# Editing an antibody against a plasmid stabilization protein

The surface this antibody Fv covers belongs to a plasmid stabilization protein from Candidatus Gottesmanbacteria. It spans strands, loops and two helical stretches, mixing hydrophobic side chains with mostly positive charges.

Target sequence: MRIFLSSSYIRAYKRKIRKNSQRAVTIKEKIKVFQTNPTNPILSLHKLKDEKQDVWSFSLERNLRILFVHIPEGVLFIHIGTHDEVY

Starting antibody: VH: EVQLVESGGGLVQPGGSLRLSCAASGFTLDDYRIHWVRQAPGKGLEWLGEIVAELDITDYADSVKGRFTISADTSKNTAYLQMNSLRAEDTAVYYCARSKINELFSRFDYWGQGTLVTVSS VL: DIQMTQSPSSLSASVGDRVTITCRASQDISKWLAWYQQKPGKAPKLLIYSASSLQSGVPSRFSGSGSGTDFTLTISSLQPEDFATYYCQQYRTLPYTFGQGTKVEIK

In silico complex, binder last:
Amino acid sequence: MRIFLSSSYIRAYKRKIRKNSQRAVTIKEKIKVFQTNPTNPILSLHKLKDEKQDVWSFSLERNLRILFVHIPEGVLFIHIGTHDEVY
Amino acid sequence: EVQLVESGGGLVQPGGSLRLSCAASGFTLDDYRIHWVRQAPGKGLEWLGEIVAELDITDYADSVKGRFTISADTSKNTAYLQMNSLRAEDTAVYYCARSKINELFSRFDYWGQGTLVTVSS
Amino acid sequence: DIQMTQSPSSLSASVGDRVTITCRASQDISKWLAWYQQKPGKAPKLLIYSASSLQSGVPSRFSGSGSGTDFTLTISSLQPEDFATYYCQQYRTLPYTFGQGTKVEIK
């Protein structure tokens, strides 16, 4: 499964890891889990309600998630943020 | 002055291992995928795999999956190709190239000059 | 995997000639095709991307056309520095794949 990154995701990601090197490590580890088995329970994968497009979410840490959509070529990460920022 | 410089090529016996480096200058790996592409003598070009260095996201061609590993060290602005279980058919010039990570379909705008790997008894 | 077939495999031409090279994809790749020039002992250099977009710094005598499965690189007036091998490459779907190359030689 190939992973694509939107410009919006990249900007949010850079903000989230600023002055937080441990978070960057955690994000890398969780993305590897996602690539290996996106249904791994530690990811708490789920589809968001009421979206025109099927938007999905998985957990990076207690209050940090990635939002993504499926595209023909793989998955596109569209946002990263806390519960309040993504919901 | 965007540059990519490969190094670490040489002569290795079948079954051996070798690590190639791709040192980037004039840009940071943060905003690019780094690709490895090889060219056997007198032959065409073969894409081997890619990495998004910032996130350690990798993809591989089937011909090398399980034998080759792409990695990166963003603090050194360098990507790596670890080649294991080398075979005679892995003899080639190995290039690295870049593409933008924020484009769904992005071209290889810059390539390194390549490093030769020879797998022979 | 998407197979890329170039034609011809080689050609001989004179300075000033119009040169046409074709590339066919085994599946629809939309416009996601690039053309590279490679000289002996050198890395490939990007000429054309998105089927018809000229890369910065590439002379306007190079042009590309096509979409879907059939693509063409044209050199309107061949120059001495254009004697090289040319490759097409699809970049829609992994693995990325290249044509086998077209060698353009001096007549």

Residues are numbered sequentially along each chain, and antibody residues are labelled heavy or light. Every structure and binding effect here is computed, and however reasonable it looks, none has been measured. Each design is compared with the parent sequence, the best one so far.

## 1. Heavy 55, light 94 and 95

This design combines L to I at heavy position 55, L to F at light 94 and P to E at light 95, and it underperforms badly in silico. In the parent, heavy L55 rests against target L5, Y13 and I31, and light L94 against target R2. Light P95 has no consistent contact, though proline may shape the loop. No reliable complex emerges, so the cause stays open.

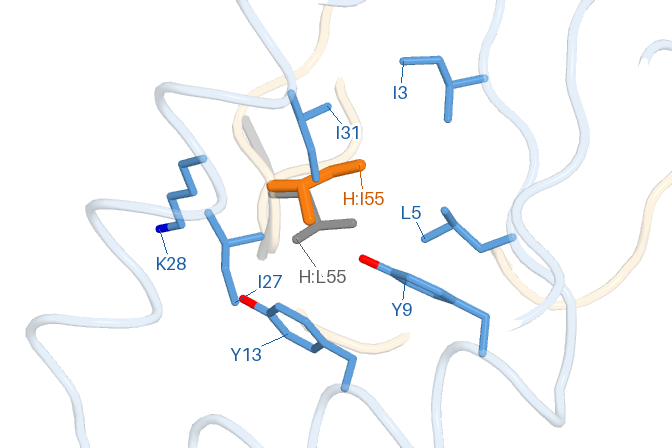
L to I at heavy 55 near target L5, Y13 and I31, with the old side chain gray, the new one orange and target residues blue. Each close-up shows one of several predicted models, with close polar atoms joined by dashes; some don't hold up in repeat predictions, and the text doesn't count them.

## 2. Heavy 50 and 104

E to R at heavy position 50, with L to A at heavy 104, is expected to hurt greatly. The model cannot place the antibody with confidence. Plausibly, the first edit turns a salt bridge with target R2 into repulsion, while the second removes hydrophobic cover from target F4.

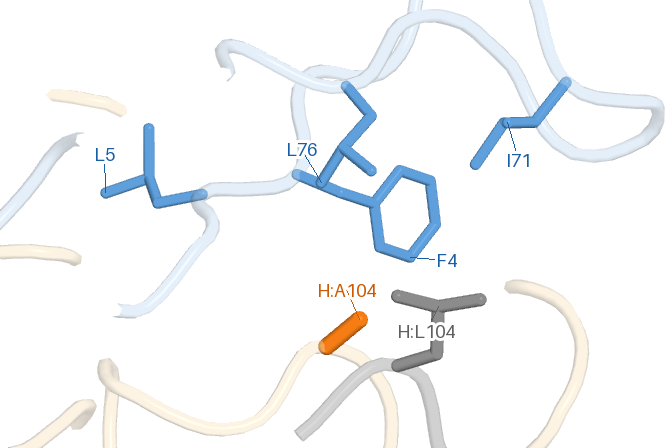
L to A at heavy 104, beside target F4, I71 and L76.

## 3. Heavy 55 and light 94

Pairing L to I at heavy position 55 with L to F at light 94 underperforms by a wide margin in silico. Both residues keep their partners, and heavy E54 now hydrogen-bonds to target Y13 through the backbone. These small differences do not explain the drop.

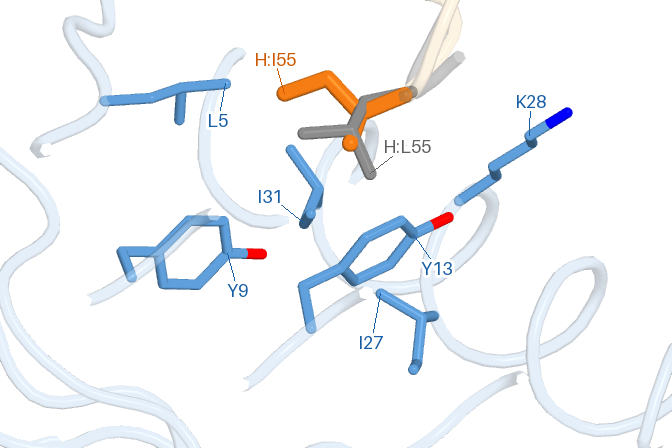
L to I at heavy 55, among target L5, Y13 and I31.

## 4. Heavy 53 and 56

A to W at heavy position 53 and D to E at heavy 56 are together expected to hurt. Tryptophan makes new contacts with target I10, Y13 and K14, and glutamate preserves the salt bridge to target K32. However, heavy E54 loses its hydrogen bond to target Y13, and the bridge to target K14 passes from heavy D31 to heavy D30. The large ring may displace its neighbours.

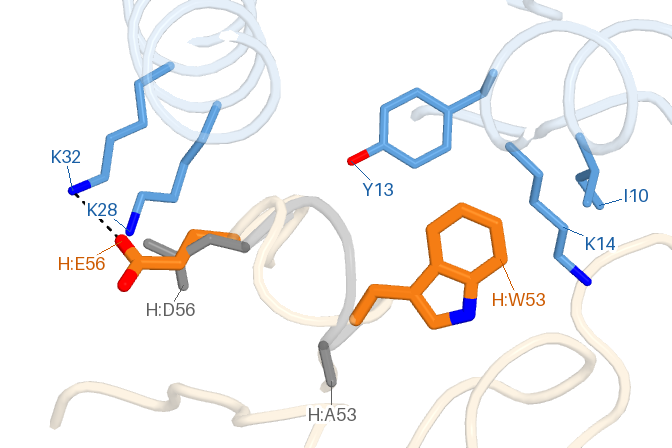
A to W at heavy 53 and D to E at heavy 56, with target Y13, K14 and K32.

## 5. Light 94

On its own, L to F at light position 94 underperforms in silico. Either side chain lies against target R2, so contacts offer no explanation. The larger loss in design 3 suggests that isoleucine at heavy 55 adds a penalty there.

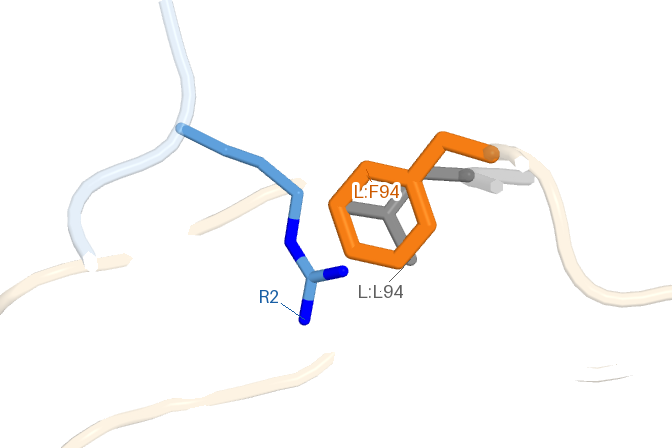
L to F at light 94, next to target R2.

## 6. Light 94 and 96

L to I at light position 94, plus Y to R at light 96, is expected to hurt severely. Isoleucine still touches target R2, but the tyrosine's hydrogen bond to it disappears. The new arginine finds no lasting partner and is probably ill suited to a site near another arginine.

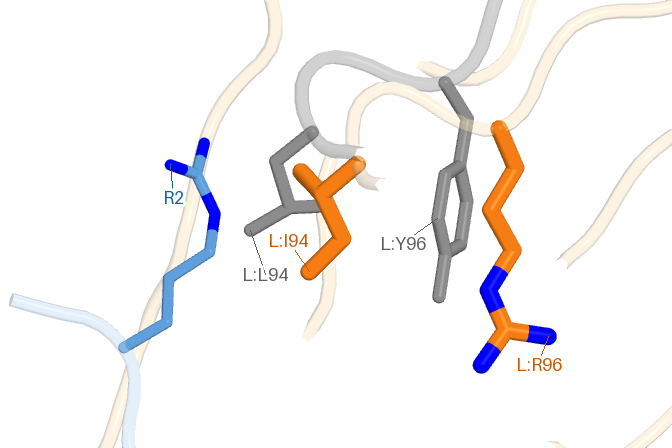
L to I at light 94 and Y to R at light 96, with target R2.

## 7. Heavy 101

I to L at heavy position 101 outperforms the parent in silico. Isoleucine touches target I10, whereas leucine also reaches target L5. Heavy F105 gains contact with target F4, and light Y96 with target R2. Branching farther from the backbone apparently suits this hydrophobic patch. This design becomes the parent sequence.

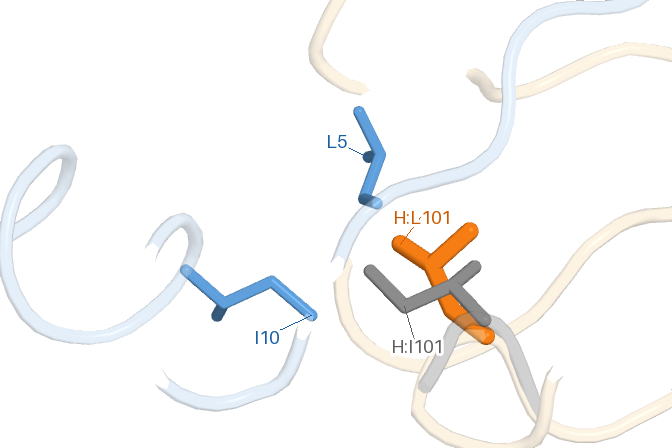
I to L at heavy 101, against target L5 and I10.

## 8. Heavy 57

I to V at heavy position 57 is expected to hurt substantially. The shorter side chain keeps target I3 but trades target I31 for Q35. Heavy D30 gains contact with target K14 and heavy N102 a hydrogen bond to target S7, yet the new contacts of heavy F105 and light Y96 vanish. In this parent, the lost packing seems to outweigh the gains.

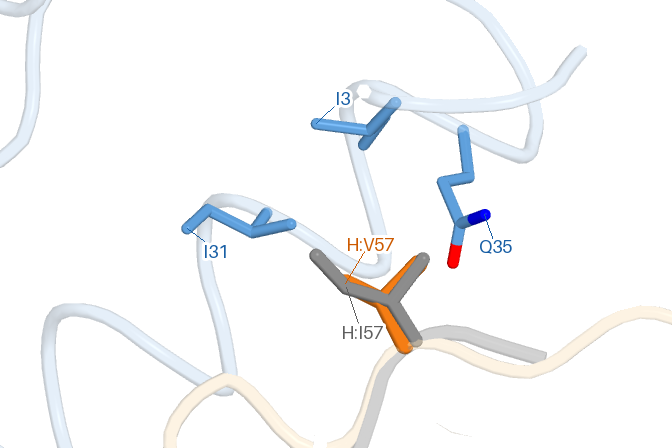
I to V at heavy 57, near target I3, I31 and Q35.

## 9. Heavy 105 and light 93

With F to Y at heavy position 105 and T to A at light 93, the design underperforms in silico. Tyrosine adds a hydrogen bond to target E73 but leaves target F4. Alanine drops a faint contact with target E73, and light Y96 loses its packing against target R2. The new bond may not repay those losses.

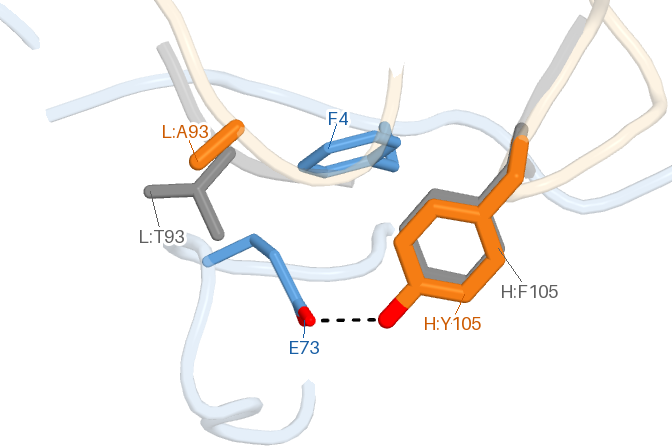
F to Y at heavy 105 and T to A at light 93, with target F4 and E73.

## 10. Heavy 54, 102 and 104

Three heavy edits, E to S at position 54, N to D at 102 and L to I at 104, are expected to help. Serine stays against target Y13 without glutamate's hydrogen bond. Aspartate hydrogen-bonds to target S7, which asparagine only grazes in the parent. Isoleucine retains target F4 and exchanges target L76 for I71 and E73, while heavy L55 moves from target Y13 to F77. No edit can be credited alone, and all three enter the parent sequence.

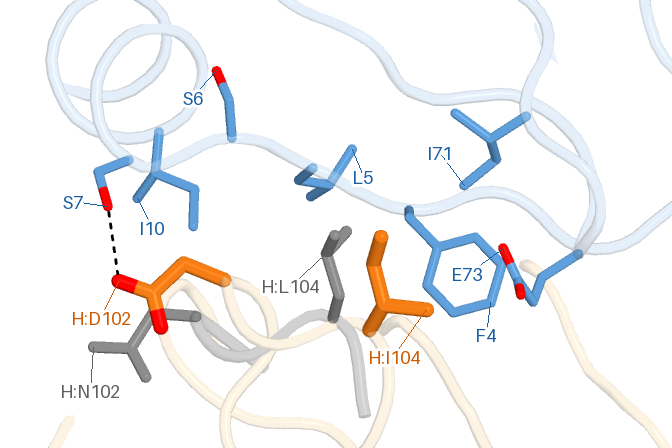
N to D at heavy 102 and L to I at heavy 104, with target F4, S7, I71 and E73.

## 11. Heavy 104 and light 96

I to E at heavy position 104, alongside Y to G at light 96, underperforms sharply in silico. Glutamate abandons target F4, I71 and E73, glycine cannot reach target R2, and the antibody shifts. A negative charge likely fits poorly beside hydrophobic residues and another glutamate.

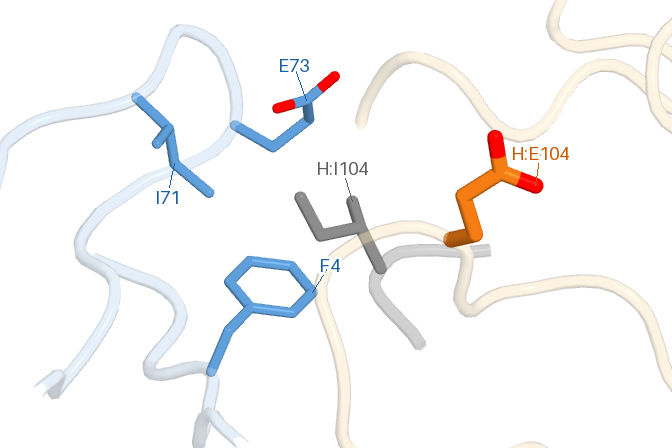
I to E at heavy 104, by target F4, I71 and E73.

## 12. Heavy 57 and 59

I to V at heavy position 57, now with D to N at heavy 59, outperforms the parent in silico. Valine keeps target I3 and Q35 and releases I31, while heavy L55 gains target I3. Asparagine brushes target M1 as well as R2, which aspartate also grazes. The contrast with design 8 could reflect either asparagine or the edits from design 10. Both edits join the parent sequence.

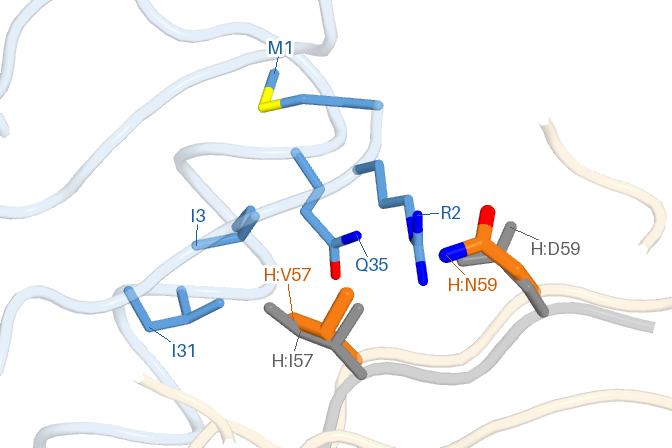
I to V at heavy 57 and D to N at heavy 59, with target M1, R2, I3 and Q35.

## 13. Heavy 33, 101 and 102

In the heavy chain, R to S at position 33, L to W at 101 and D to Y at 102 are expected to hurt greatly. No dependable binding arrangement results. Heavy R33, despite lying near the positive target R2, hydrogen-bonds to the backbone of target I3. Serine is probably too short for that, and the rings may crowd target L5 and S7.

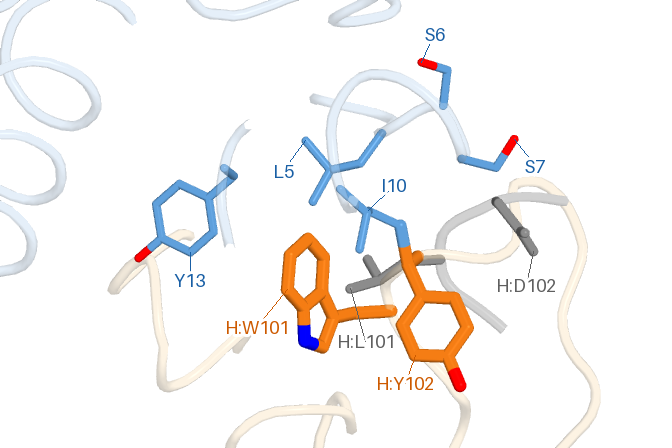
L to W at heavy 101 and D to Y at heavy 102, near target L5 and S7.

## 14. Heavy 33 and 55, light 96

A design with R to G at heavy position 33, L to S at heavy 55 and Y to V at light 96 underperforms drastically in silico. Its placement is uncertain. The edits remove the side chains that hydrogen-bond to target I3 and R2, along with the leucine covering target I3, I31 and F77. Any of these losses could matter.

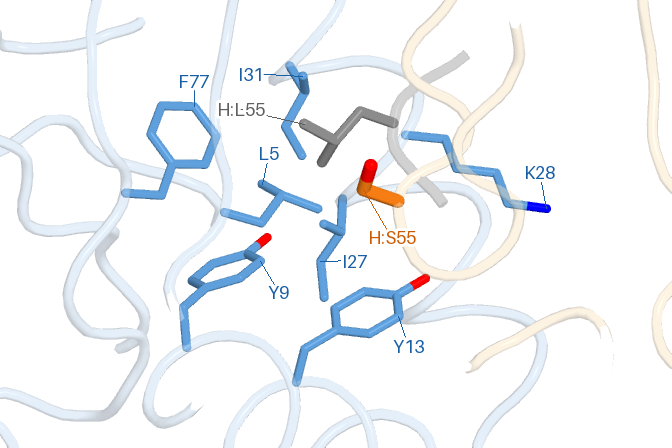
L to S at heavy 55, near target L5, I31 and F77.

## 15. Heavy 56, light 94 and 96

D to S at heavy position 56, L to M at light 94 and Y to R at light 96 are expected to hurt considerably. Serine still meets target K28, though without a complementary charge, and methionine still meets target R2. Arginine replaces a hydrogen bond to that same R2 with a nearby like charge, a probable source of repulsion.

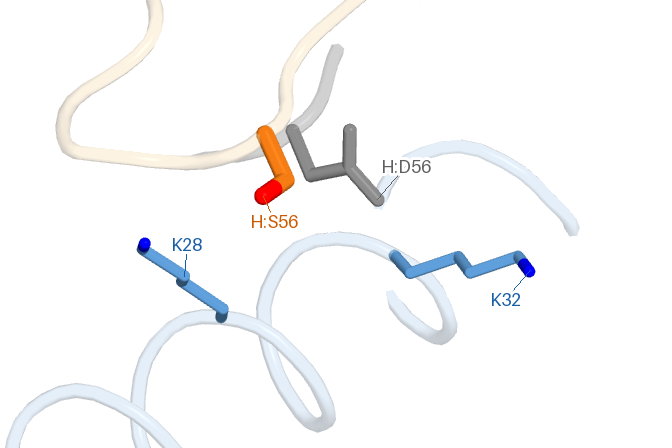
D to S at heavy 56, with target K28 and K32.

## 16. Heavy 30, 31 and 54

The heavy edits D to I at position 30, D to V at 31 and S to Y at 54 underperform heavily in silico. Isoleucine only skims target K14, valine swaps the salt bridge to K14 for contact with target I10, and tyrosine adds target L5 to its contact with Y13. Heavy D56 regains its bridge to target K32, but stripping both acids from around target K14 may cost more.

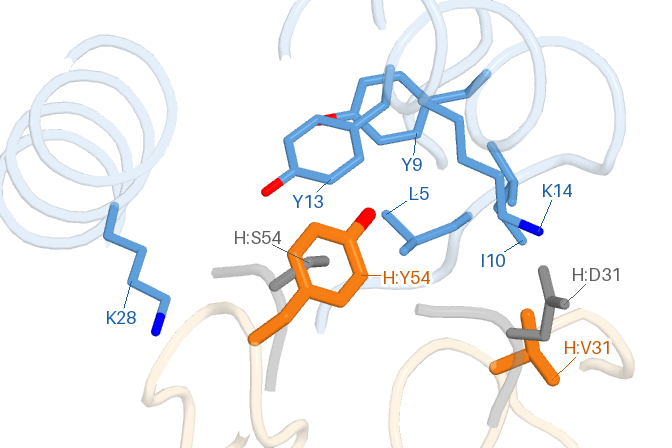
D to V at heavy 31 and S to Y at heavy 54, with target L5, I10, Y13 and K14.

## What the predictions favor

Design 12 is the best overall, with a confidently modelled interface, and it far outperforms the starting antibody in silico. It carries heavy S54, V57, N59, L101, D102 and I104, with the light chain unchanged.

Final antibody: VH: EVQLVESGGGLVQPGGSLRLSCAASGFTLDDYRIHWVRQAPGKGLEWLGEIVASLDVTNYADSVKGRFTISADTSKNTAYLQMNSLRAEDTAVYYCARSKLDEIFSRFDYWGQGTLVTVSS VL: DIQMTQSPSSLSASVGDRVTITCRASQDISKWLAWYQQKPGKAPKLLIYSASSLQSGVPSRFSGSGSGTDFTLTISSLQPEDFATYYCQQYRTLPYTFGQGTKVEIK

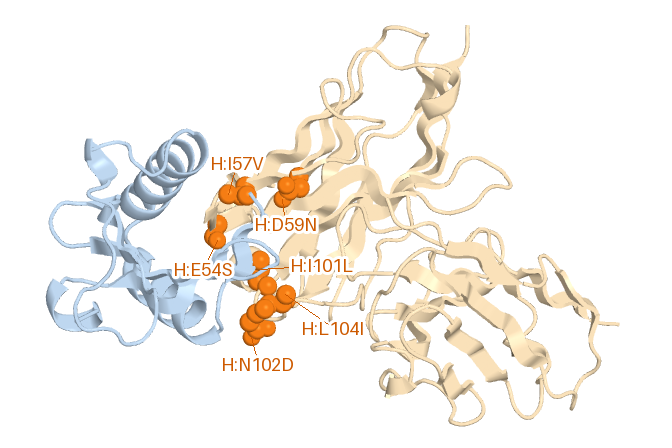
The final complex, with the target pale blue, the antibody pale orange and the edited side chains as orange spheres.

The predictions favor medium-sized aliphatic side chains over the target's hydrophobic residues: heavy L55 on I3, I31 and F77, heavy L101 on L5, and heavy I104 on F4 and I71. Leucine's advantage at heavy 101 is established by a single edit, whereas valine at heavy 57 depends on context.

Target R2 is best served by heavy E50, light L94 and the hydroxyl of light Y96, with heavy R33 bonding to the adjacent backbone. Elsewhere, the favored design sets heavy D31 against target K14, heavy D56 against target K28, heavy D102 against target S7, and light R92 and heavy F105 against target E73.

The predictions disfavor phenylalanine at light 94. From combined edits, they also caution against new positive charge near target R2, alanine or glutamate at heavy 104, loss of the acids near target K14, and large rings at heavy 53, 54, 101 or 102.